# Changes to a nanobody against the Bacteroidales ATP synthase epsilon chain

The target is the ATP synthase epsilon chain from Bacteroidales.

Target sequence: MLQLVIVSPSGVVSRTAVEKVSFPGEMGAFTVLQGHAPLVSGLVRGEIVYAADGREERVGIVGGFVKVCRDEVEACVEIDAAKN

Starting nanobody, numbered sequentially along the chain like the target: QVQLQESGGGLVQAGGSLRLSCAASGYSISTFTMGWYRQAPGKEREFVAAISSDGATFYADSVKGRFTISRDNAKNTVYLQMNSLKPEDTAVYYCAAIDLGGRARWYWGQGTQVTVSS

The two are predicted to dock like this:
């Protein structure tokens, strides 16, 4: 399981274990799975998508960045208020 | 609680350079992700650059190759070196400190004005 943390200026958006998470990367959308190589990426406007408790969760963001290392996924984002 | 104070802004001709500083107090920034954001009049605030506690750097496409973020944990300060400045870089620049531990804490500075004349 990946350990996902998504934070915004207003607080923690998500802190949960997931099997995968997708990000709107500056080079295109990408998905992180368990065992993913270390990655740093900027994020553009779009949605972060992951499954939690059997439900797909979508987080609308204006932008941000993400760091992936050793199945830890840490995203710092600004929330798109129009989509949340 | 960390307090952030930006400095180094000002008026500069296109093609010129400025170095912004963000001095932090209240807490050590050594475990924080530090960042720079900017907001031009009539526009949404946008990401510029960030540096993680372990030194990984992130840049917006619009500033890659021109701006460099760095940190000096001994001085509790983060820097933004801005080279090859363009009129579209004109904005108020904000320092941000982001604690990814327990309760997420995201702190903003007061901002410093950067104006790039053509």
């Amino acid at each position: 399981m990946l350990q996902l943390v998504i934070v915004s200026p207003s607080g923690v958006v998500s802190r949960t274990a997931v099997e995968k998470v997708s990000f709107p990367g500056e080079m295109g959308a990408f998905t992180v799975l368990q065992g993913h190589a270390p990655l740093v990426s900027g994020l553009v406007r779009g949605e972060i998508v992951y499954a939690a408790d059997g439900r797909e969760e979508r987080v609308g963001i204006v932008g941000g960045f993400v760091k992936v290392c050793r199945d830890e996924v840490e995203a710092c984002v600004e929330i798109d208020a129009a989509k949340n | 609680q960390v307090q952030l104070q930006e400095s180094g802004g000002g008026l500069v001709q296109a093609g010129g350079s400025l170095r912004l500083s963000c001095a932090a107090s209240g807490y050590s920034i050594s475990t924080f992700t530090m960042g720079w954001y900017r907001q031009a009049p009539g526009k949404e605030r946008e990401f510029v650059a960030a540096i993680s506690s372990d030194g990984a750097t992130f840049y917006a496409d619009s500033v890659k190759g021109r701006f460099t973020i760095s940190r000096d944990n001994a001085k509790n300060t983060v820097y933004l070196q801005m080279n090859s400045l363009k009129p579209e870089d004109t904005a108020v620049y904000y320092c941000a400190a982001i604690d990814l531990g327990g309760r997420a804490r995201w702190y903003w500075g007061q901002g410093t004005q950067v104006t790039v004349s053509s």

All structures and binding outcomes here come from computational modelling, not measurement.

## S52W

S52W gives a large predicted gain over the starting design. In CDR2, the small serine only grazes target K67, whereas tryptophan lies against target V40, F65 and K67. Its broad ring probably covers nonpolar surface that serine cannot reach, including the hydrocarbon stem of the lysine. Nearby, binder A56 now meets target K67, and binder F58 meets target G42. This variant becomes the baseline, the best design so far, on which further changes are made and judged.

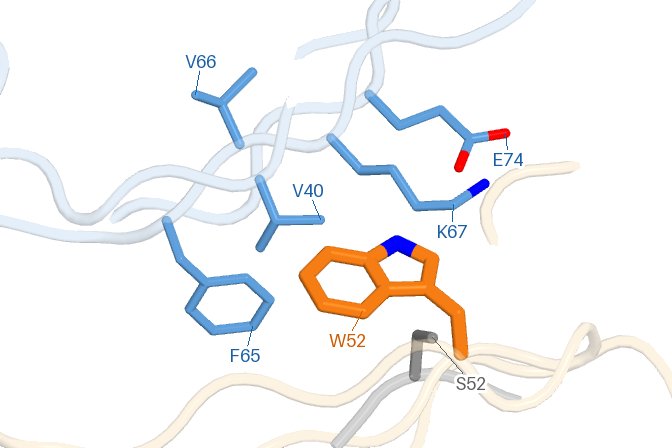
S52W is shown with the old side chain in gray, the new one in orange, and target residues including V40, F65 and K67 in blue. Here and below, any dashes link polar atoms that lie close in one sampled model; a bond that most other predictions lack is treated as absent in the text.

## L100F + G102E + A104P

L100F + G102E + A104P, all in CDR3, is expected to enhance affinity. F100 keeps leucine's contacts with target V7, E74 and C76 and adds V5 and A75. P104 retains target V12 and trades V7 for V5 and R15. Backbone hydrogen bonds to target R15 disappear at binder positions 100 and 102, while one forms at G101. Fuller coverage of the target's strands may explain the gain, although no change is isolated. All three are carried forward.

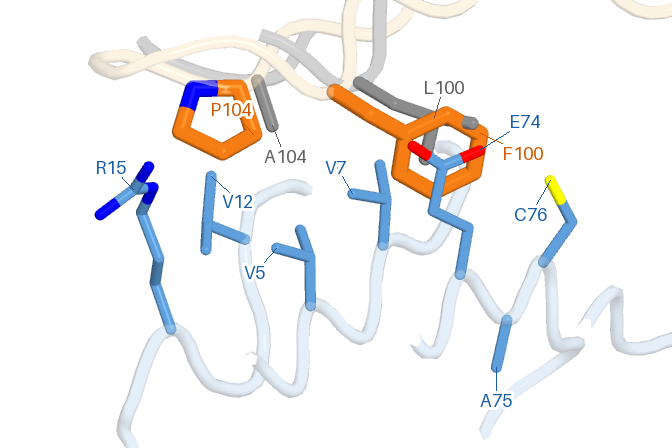
L100F and A104P appear with target V5, V7, V12 and R15.

## I98Y

I98Y ranks worse than the baseline. The CDR3 isoleucine rests against target V7 and C76; tyrosine keeps both and also reaches target F65. The contacts alone do not explain the loss, though the larger, more polar side chain may fit less comfortably. I98 stays.

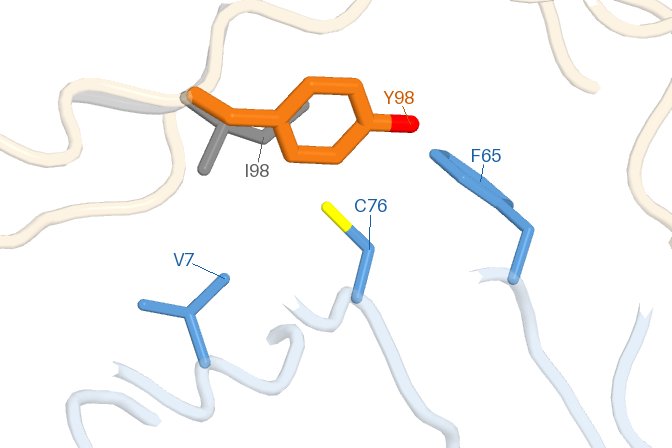
I98Y is shown beside target V7, F65 and C76.

## D54V

With D54V, predicted binding is greatly reduced. The CDR2 aspartate forms a salt bridge with target K67, while valine finds no lasting partner. Binder A56 also loses that lysine, and W52 loses the hydrogen bond it makes to target E74 in the baseline. The charge pair therefore seems to help position the surrounding loop, and D54 is kept.

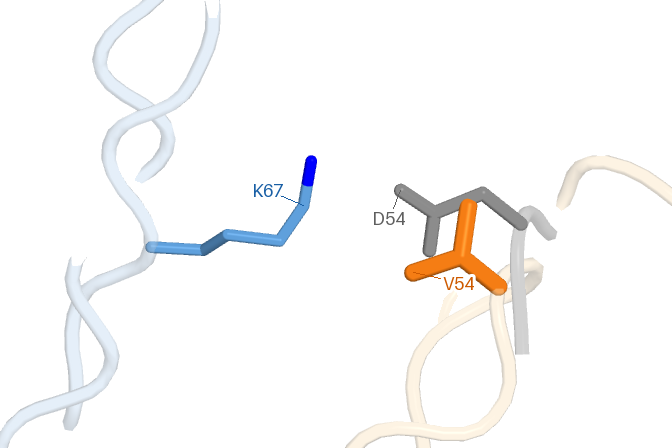
D54V is shown beside target K67.

## R103N

R103N leaves predicted binding essentially unchanged. Neither side chain at this CDR3 position engages the target consistently, which probably explains why removing the positive charge matters so little. The baseline stays as it is.

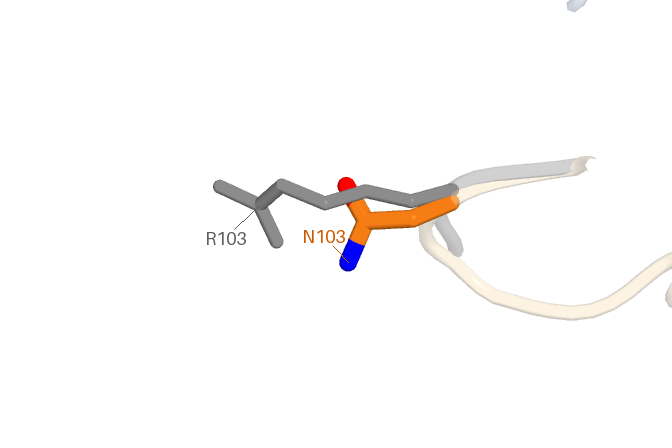
R103N is shown with no target residue near enough to draw.

## W52R + D54Y + F58Y

The calculation strongly disfavors W52R + D54Y + F58Y. In the baseline, these CDR2 residues cover target V40 through G42 and F65 and pair with target K67. The variant cannot be placed reliably, so its contacts are unknown. Removing an acid while adding a positive charge near the lysine is a plausible cause. None of the changes is kept.

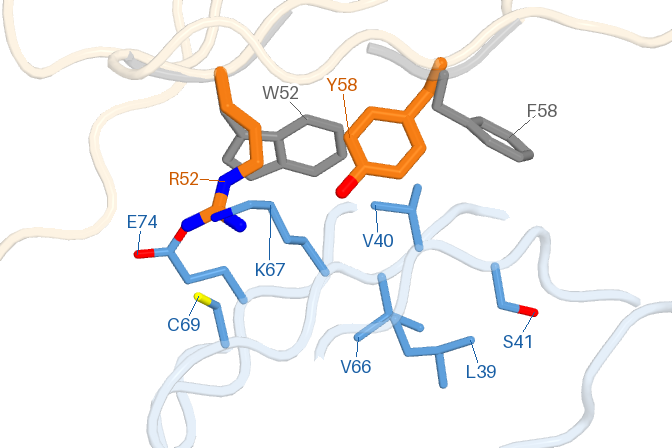
F58Y and W52R, laid onto the earlier design's pose, appear with target V40, S41, K67 and E74.

## W52E + F58W + P104I

W52E + F58W + P104I brings a large predicted loss and is set aside. It alters both CDR2 rings over target V40 and F65, along with the CDR3 proline against target V5, V12 and R15. No dependable binding geometry emerges. Glutamate might complement target K67 in charge, but it offers little of tryptophan's nonpolar surface.

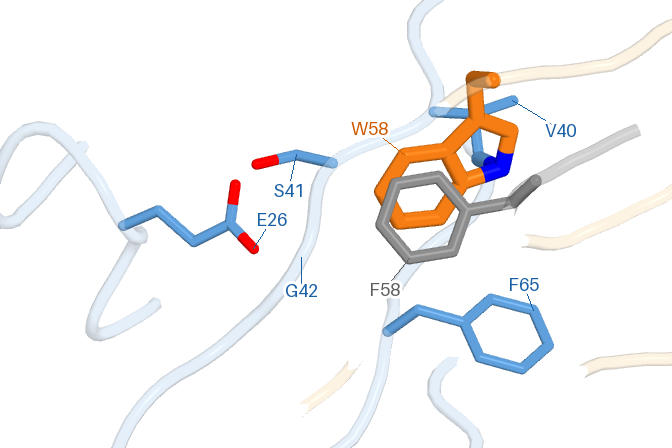
F58W is shown with target V40, S41, G42 and F65.

## D54E + F100W + G101Q + E102Y

D54E + F100W + G101Q + E102Y ranks far worse. E54 preserves the salt bridge to target K67, and Q101 the backbone hydrogen bond to target R15, which Y102 also bonds. W100 gives up target A75 but gains a hydrogen bond to E74. Elsewhere, binder A56 loses target K67 and binder W106 loses target V7. These modest differences do not readily explain so large a drop. The baseline stands.

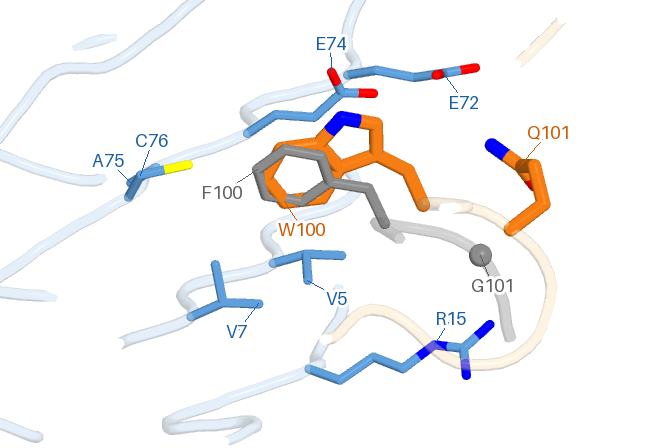
F100W and G101Q appear with target V5, V7, R15 and E74.

## W52F + T57F + F100S + W106R

W52F + T57F + F100S + W106R is expected to reduce affinity sharply. Binder T57 is peripheral, but W52 covers target V40 and F65, F100 covers target V5 and V7, and W106 in CDR3 lies along target V7 through P9 and C76. The variant's placement is uncertain. Shrinking or removing three aromatic side chains together may strip away too much packing, and the changes are dropped.

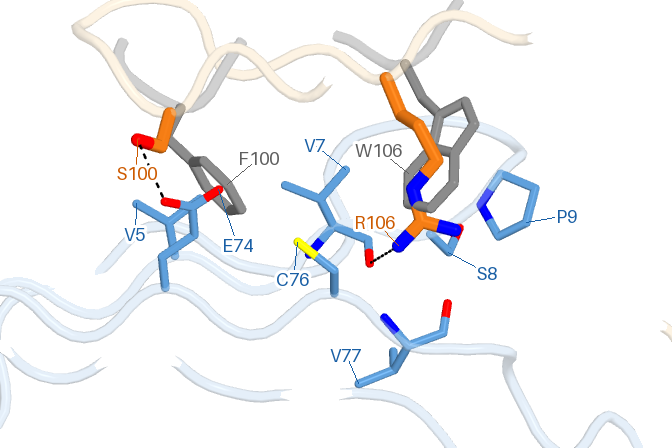
F100S and W106R appear with target V5, V7, P9 and C76.

## W52D + F100L + P104A + W106F

A large predicted loss follows from W52D + F100L + P104A + W106F. The nanobody shifts on the target, and D52 takes over the salt bridge to target K67 from D54, while tryptophan's packing disappears. In CDR3, L100 and A104 no longer reach target V5, and F106 misses target V7. Relocating a charge pair apparently cannot make up for thinner nonpolar contact in both loops. The baseline is retained.

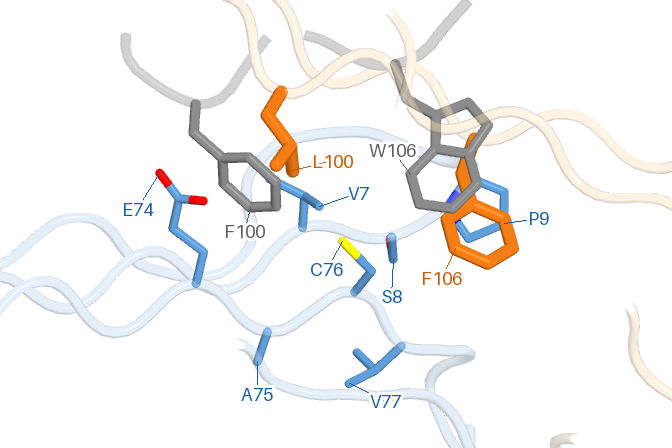
F100L and W106F appear with target V7, P9, E74 and C76.

## W52R

W52R alone is strongly disfavored by the calculation. Tryptophan supplies contact with target V40, F65 and K67 plus a hydrogen bond to E74; with arginine, the model finds no convincing arrangement. A flexible cation probably suits this greasy, lysine-bordered patch poorly. This change could by itself account for the earlier loss with W52R + D54Y + F58Y, without showing that the other two are harmless. W52 stays.

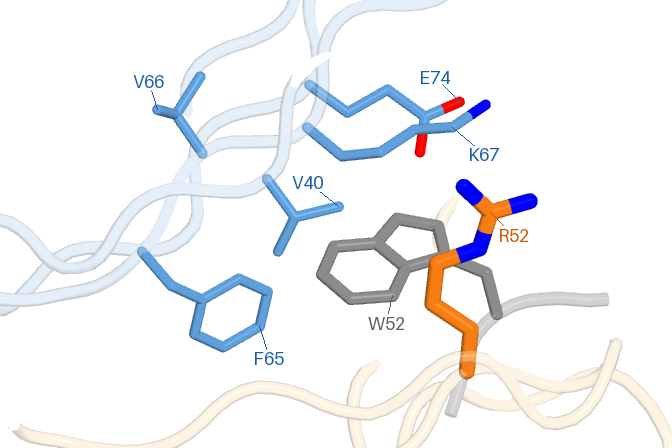
W52R is shown with target V40, F65, K67 and E74.

## D54T + T57I + F58N + G101M

Predicted binding falls steeply with D54T + T57I + F58N + G101M. T54 cannot form the salt bridge to target K67. N58 keeps target F65 and hydrogen bonds to the S41 backbone, but gives up V40 and G42. Contacts at binder positions 57 and 101 stay much the same. As with D54V, binder W52 loses its bond to target E74, suggesting that the missing acid contributes. Nothing is carried forward.

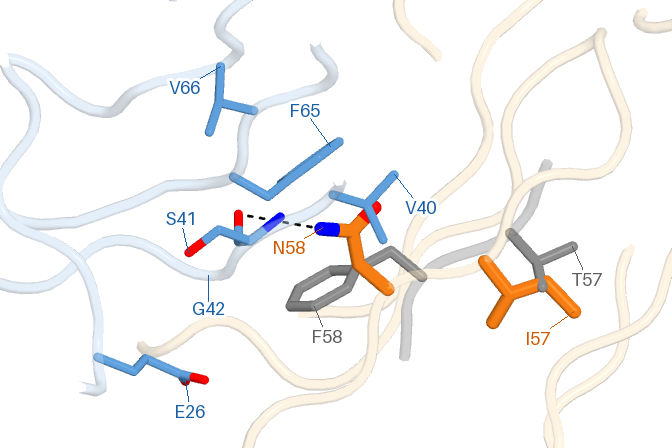
F58N and T57I appear with target V40, S41, G42 and F65.

## I98L + F100W + G101D + E102D

I98L + F100W + G101D + E102D ranks far below the baseline and is discarded. L98 only skims target V7 and C76, and W100 again exchanges target A75 for a hydrogen bond to E74. The backbone bond to target R15 moves from binder position 101 to 102, while framework R45 loses its salt bridge to target E78. A looser fit of CDR3 is one possible explanation.

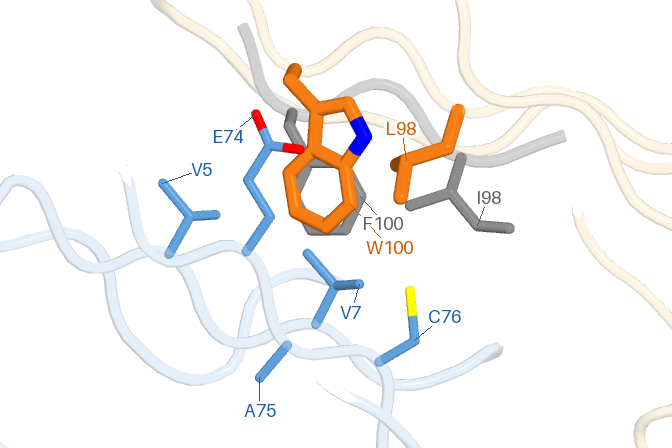
F100W and I98L appear with target V5, V7, E74 and C76.

## T33S + I98L + E102D

For T33S + I98L + E102D, the predicted loss is large. S33 in CDR1 loses a faint contact with target E74. Binder L98 and F100 both lose target C76, F100 also leaves A75, and the bridge from binder R45 to target E78 breaks. D102 gains a salt bridge and a backbone hydrogen bond to target R15, apparently too little compensation. Even conservative changes can together unsettle packing, and these are not kept.

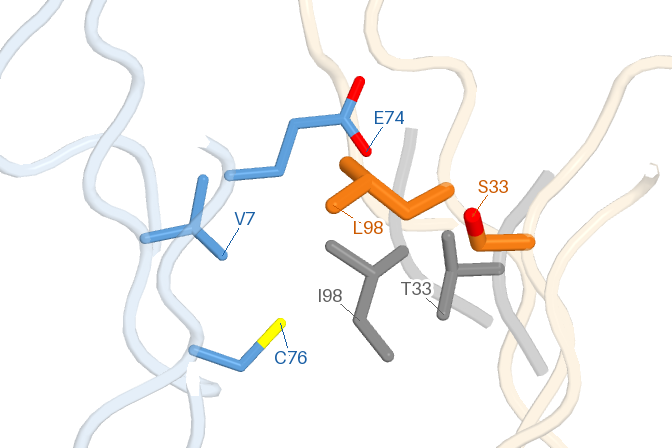
I98L and T33S appear with target V7, E74 and C76.

## T31P + A56D + R103N + W106L

T31P + A56D + R103N + W106L is favored by the calculation. D56 keeps alanine's contact with target K67 and adds a salt bridge alongside that of binder D54. Positions 31 in CDR1 and 103 in CDR3 have no stable target partner before or after. The smaller L106 holds target V7 but releases S8, P9 and C76.

Elsewhere, framework Y37 meets target P9, and F100 gains a backbone hydrogen bond to target R15. Binder R45, F100 and P104 lose target E78, C76 and V12, respectively. The added charge pair is a plausible source of the gain, but it is not tested alone. All four changes enter the baseline.

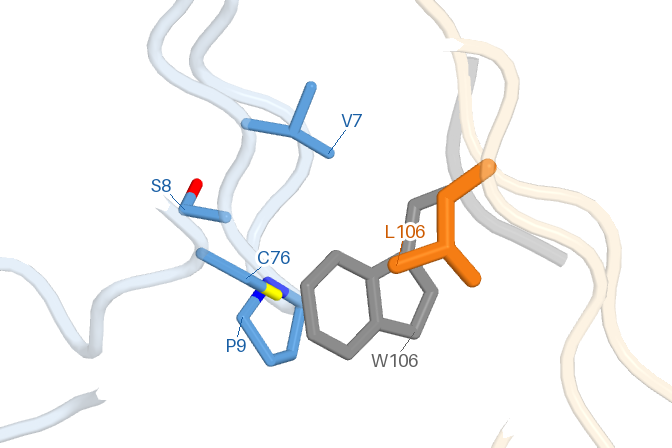
W106L is shown with target V7, S8, P9 and C76.

## F58Y + F100L + G101L

F58Y + F100L + G101L ranks far worse than the new baseline. Y58 preserves the ring's contacts and adds hydrogen bonds to target E26 and the G42 backbone. However, L100 loses target V7 and A75, binder L106 also leaves V7, and positions 100 and 101 lose their backbone bonds to target R15. The CDR3 losses seem to outweigh any benefit in CDR2, and the variant is dropped.

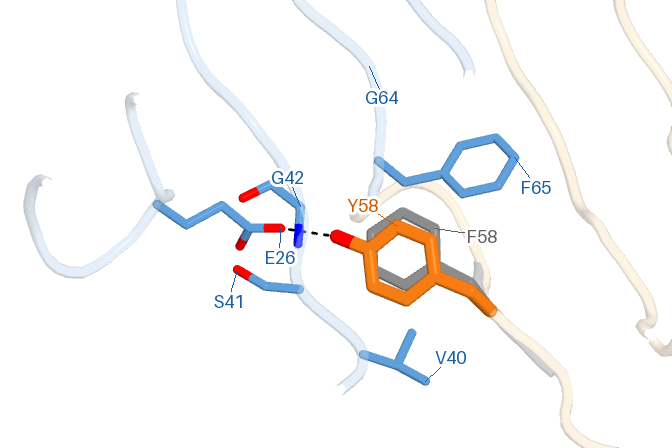
F58Y is shown with target E26, V40, G42 and F65.

## D54I + F100L + G101D + R105P

D54I + F100L + G101D + R105P is expected to reduce affinity greatly. It removes an acid paired with target K67, the ring over target V5 and V7, and the glycine bonded to target R15. Binder R105 only brushes target V13, though proline could constrain CDR3. The modelled complex is too uncertain to separate these effects. The baseline remains.

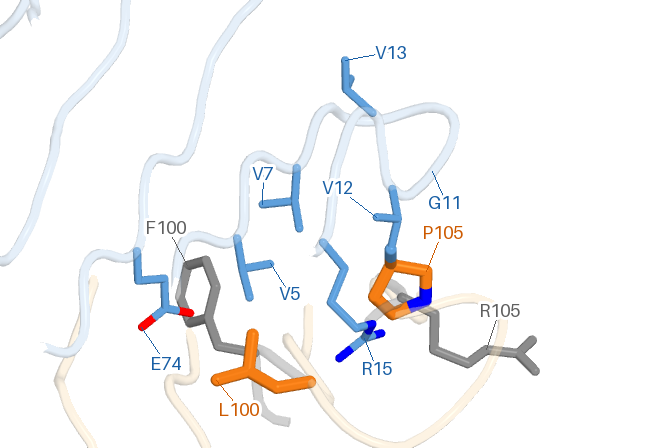
F100L and R105P appear with target V5, V7, V13 and R15.

## W52Y + D56G + F100Y

The calculation heavily disfavors W52Y + D56G + F100Y. Both tyrosines retain their predecessors' packing partners, but Y52 lacks the hydrogen bond to target E74 and Y100 the backbone bond to target R15. G56 loses target K67 altogether, and binder F58 and I98 part from target V40 and V7, respectively. Aromatic rings alone seem insufficient without the surrounding polar contacts. These changes are not adopted.

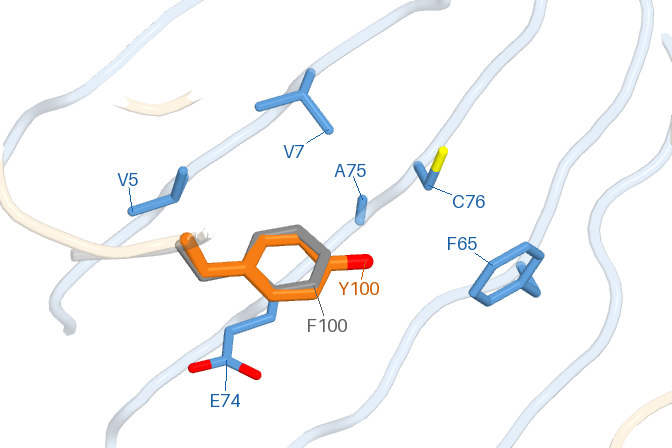
F100Y is shown with target V5, V7, E74 and A75.

## F58Y + F100G + G101Q

With F58Y + F100G + G101Q, predicted binding is much reduced. G100 keeps the backbone bond to target R15 but has no side chain to cover target V5, V7, E74 and A75. Q101 loses its bond to target R15, and Y58 loses target S41 without gaining hydrogen bonds this time. The missing ring at position 100 is a likely contributor. The baseline is unchanged.

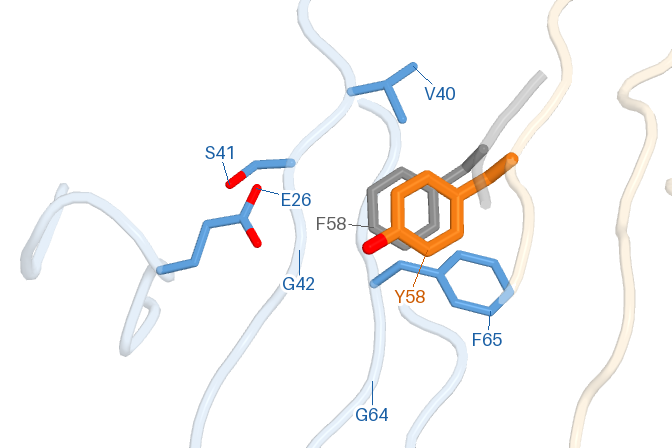
F58Y appears with target V40, S41, G42 and F65.

## The final design and what the target wants

The best design carries T31P + S52W + A56D + L100F + G102E + R103N + A104P + W106L. It ranks far better than the start, and its interface is predicted with confidence.

Final sequence: QVQLQESGGGLVQAGGSLRLSCAASGYSISPFTMGWYRQAPGKEREFVAAIWSDGDTFYADSVKGRFTISRDNAKNTVYLQMNSLKPEDTAVYYCAAIDFGENPRLYWGQGTQVTVSS

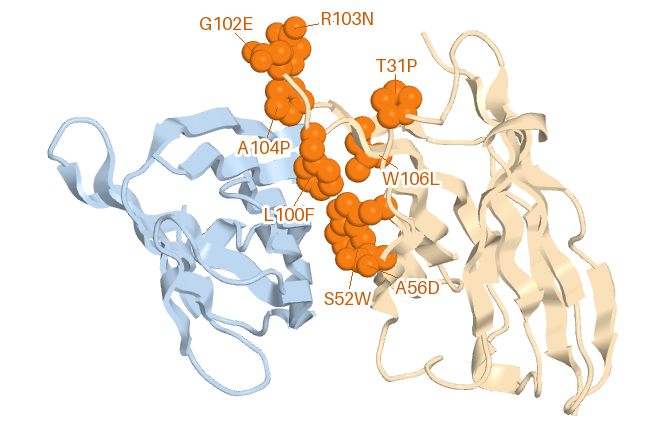
The final complex shows the target in pale blue, the binder in pale orange, and side chains that differ from the start as orange spheres.

The predictions favor nonpolar coverage of two target patches, supported by polar contacts. Around target V40 and F65, they favor aromatic binder residues W52 and F58, with framework F47 alongside. W52 has the clearest individual support and also hydrogen bonds to target E74. Beside it, short acidic side chains at binder positions 54 and 56 complement target K67, with firmer evidence for D54.

Around target V5 and V7, the favored CDR3 has a branched I98, an aromatic F100 and a compact P104, while F100 and G101 make backbone hydrogen bonds to target R15. Leucine is accommodated at position 106, and framework Y37 and W108 cover target P9. Most of these CDR3 preferences rest on combined changes.

The predictions disfavor arginine at binder position 52, loss of the acid at 54, and tyrosine at 98. Every variant replacing F58, F100 or G101 also ranks far worse, though always with other changes present. An extra hydrogen bond or salt bridge is no assurance of a predicted gain, especially when packing around W52 or F100 is given up.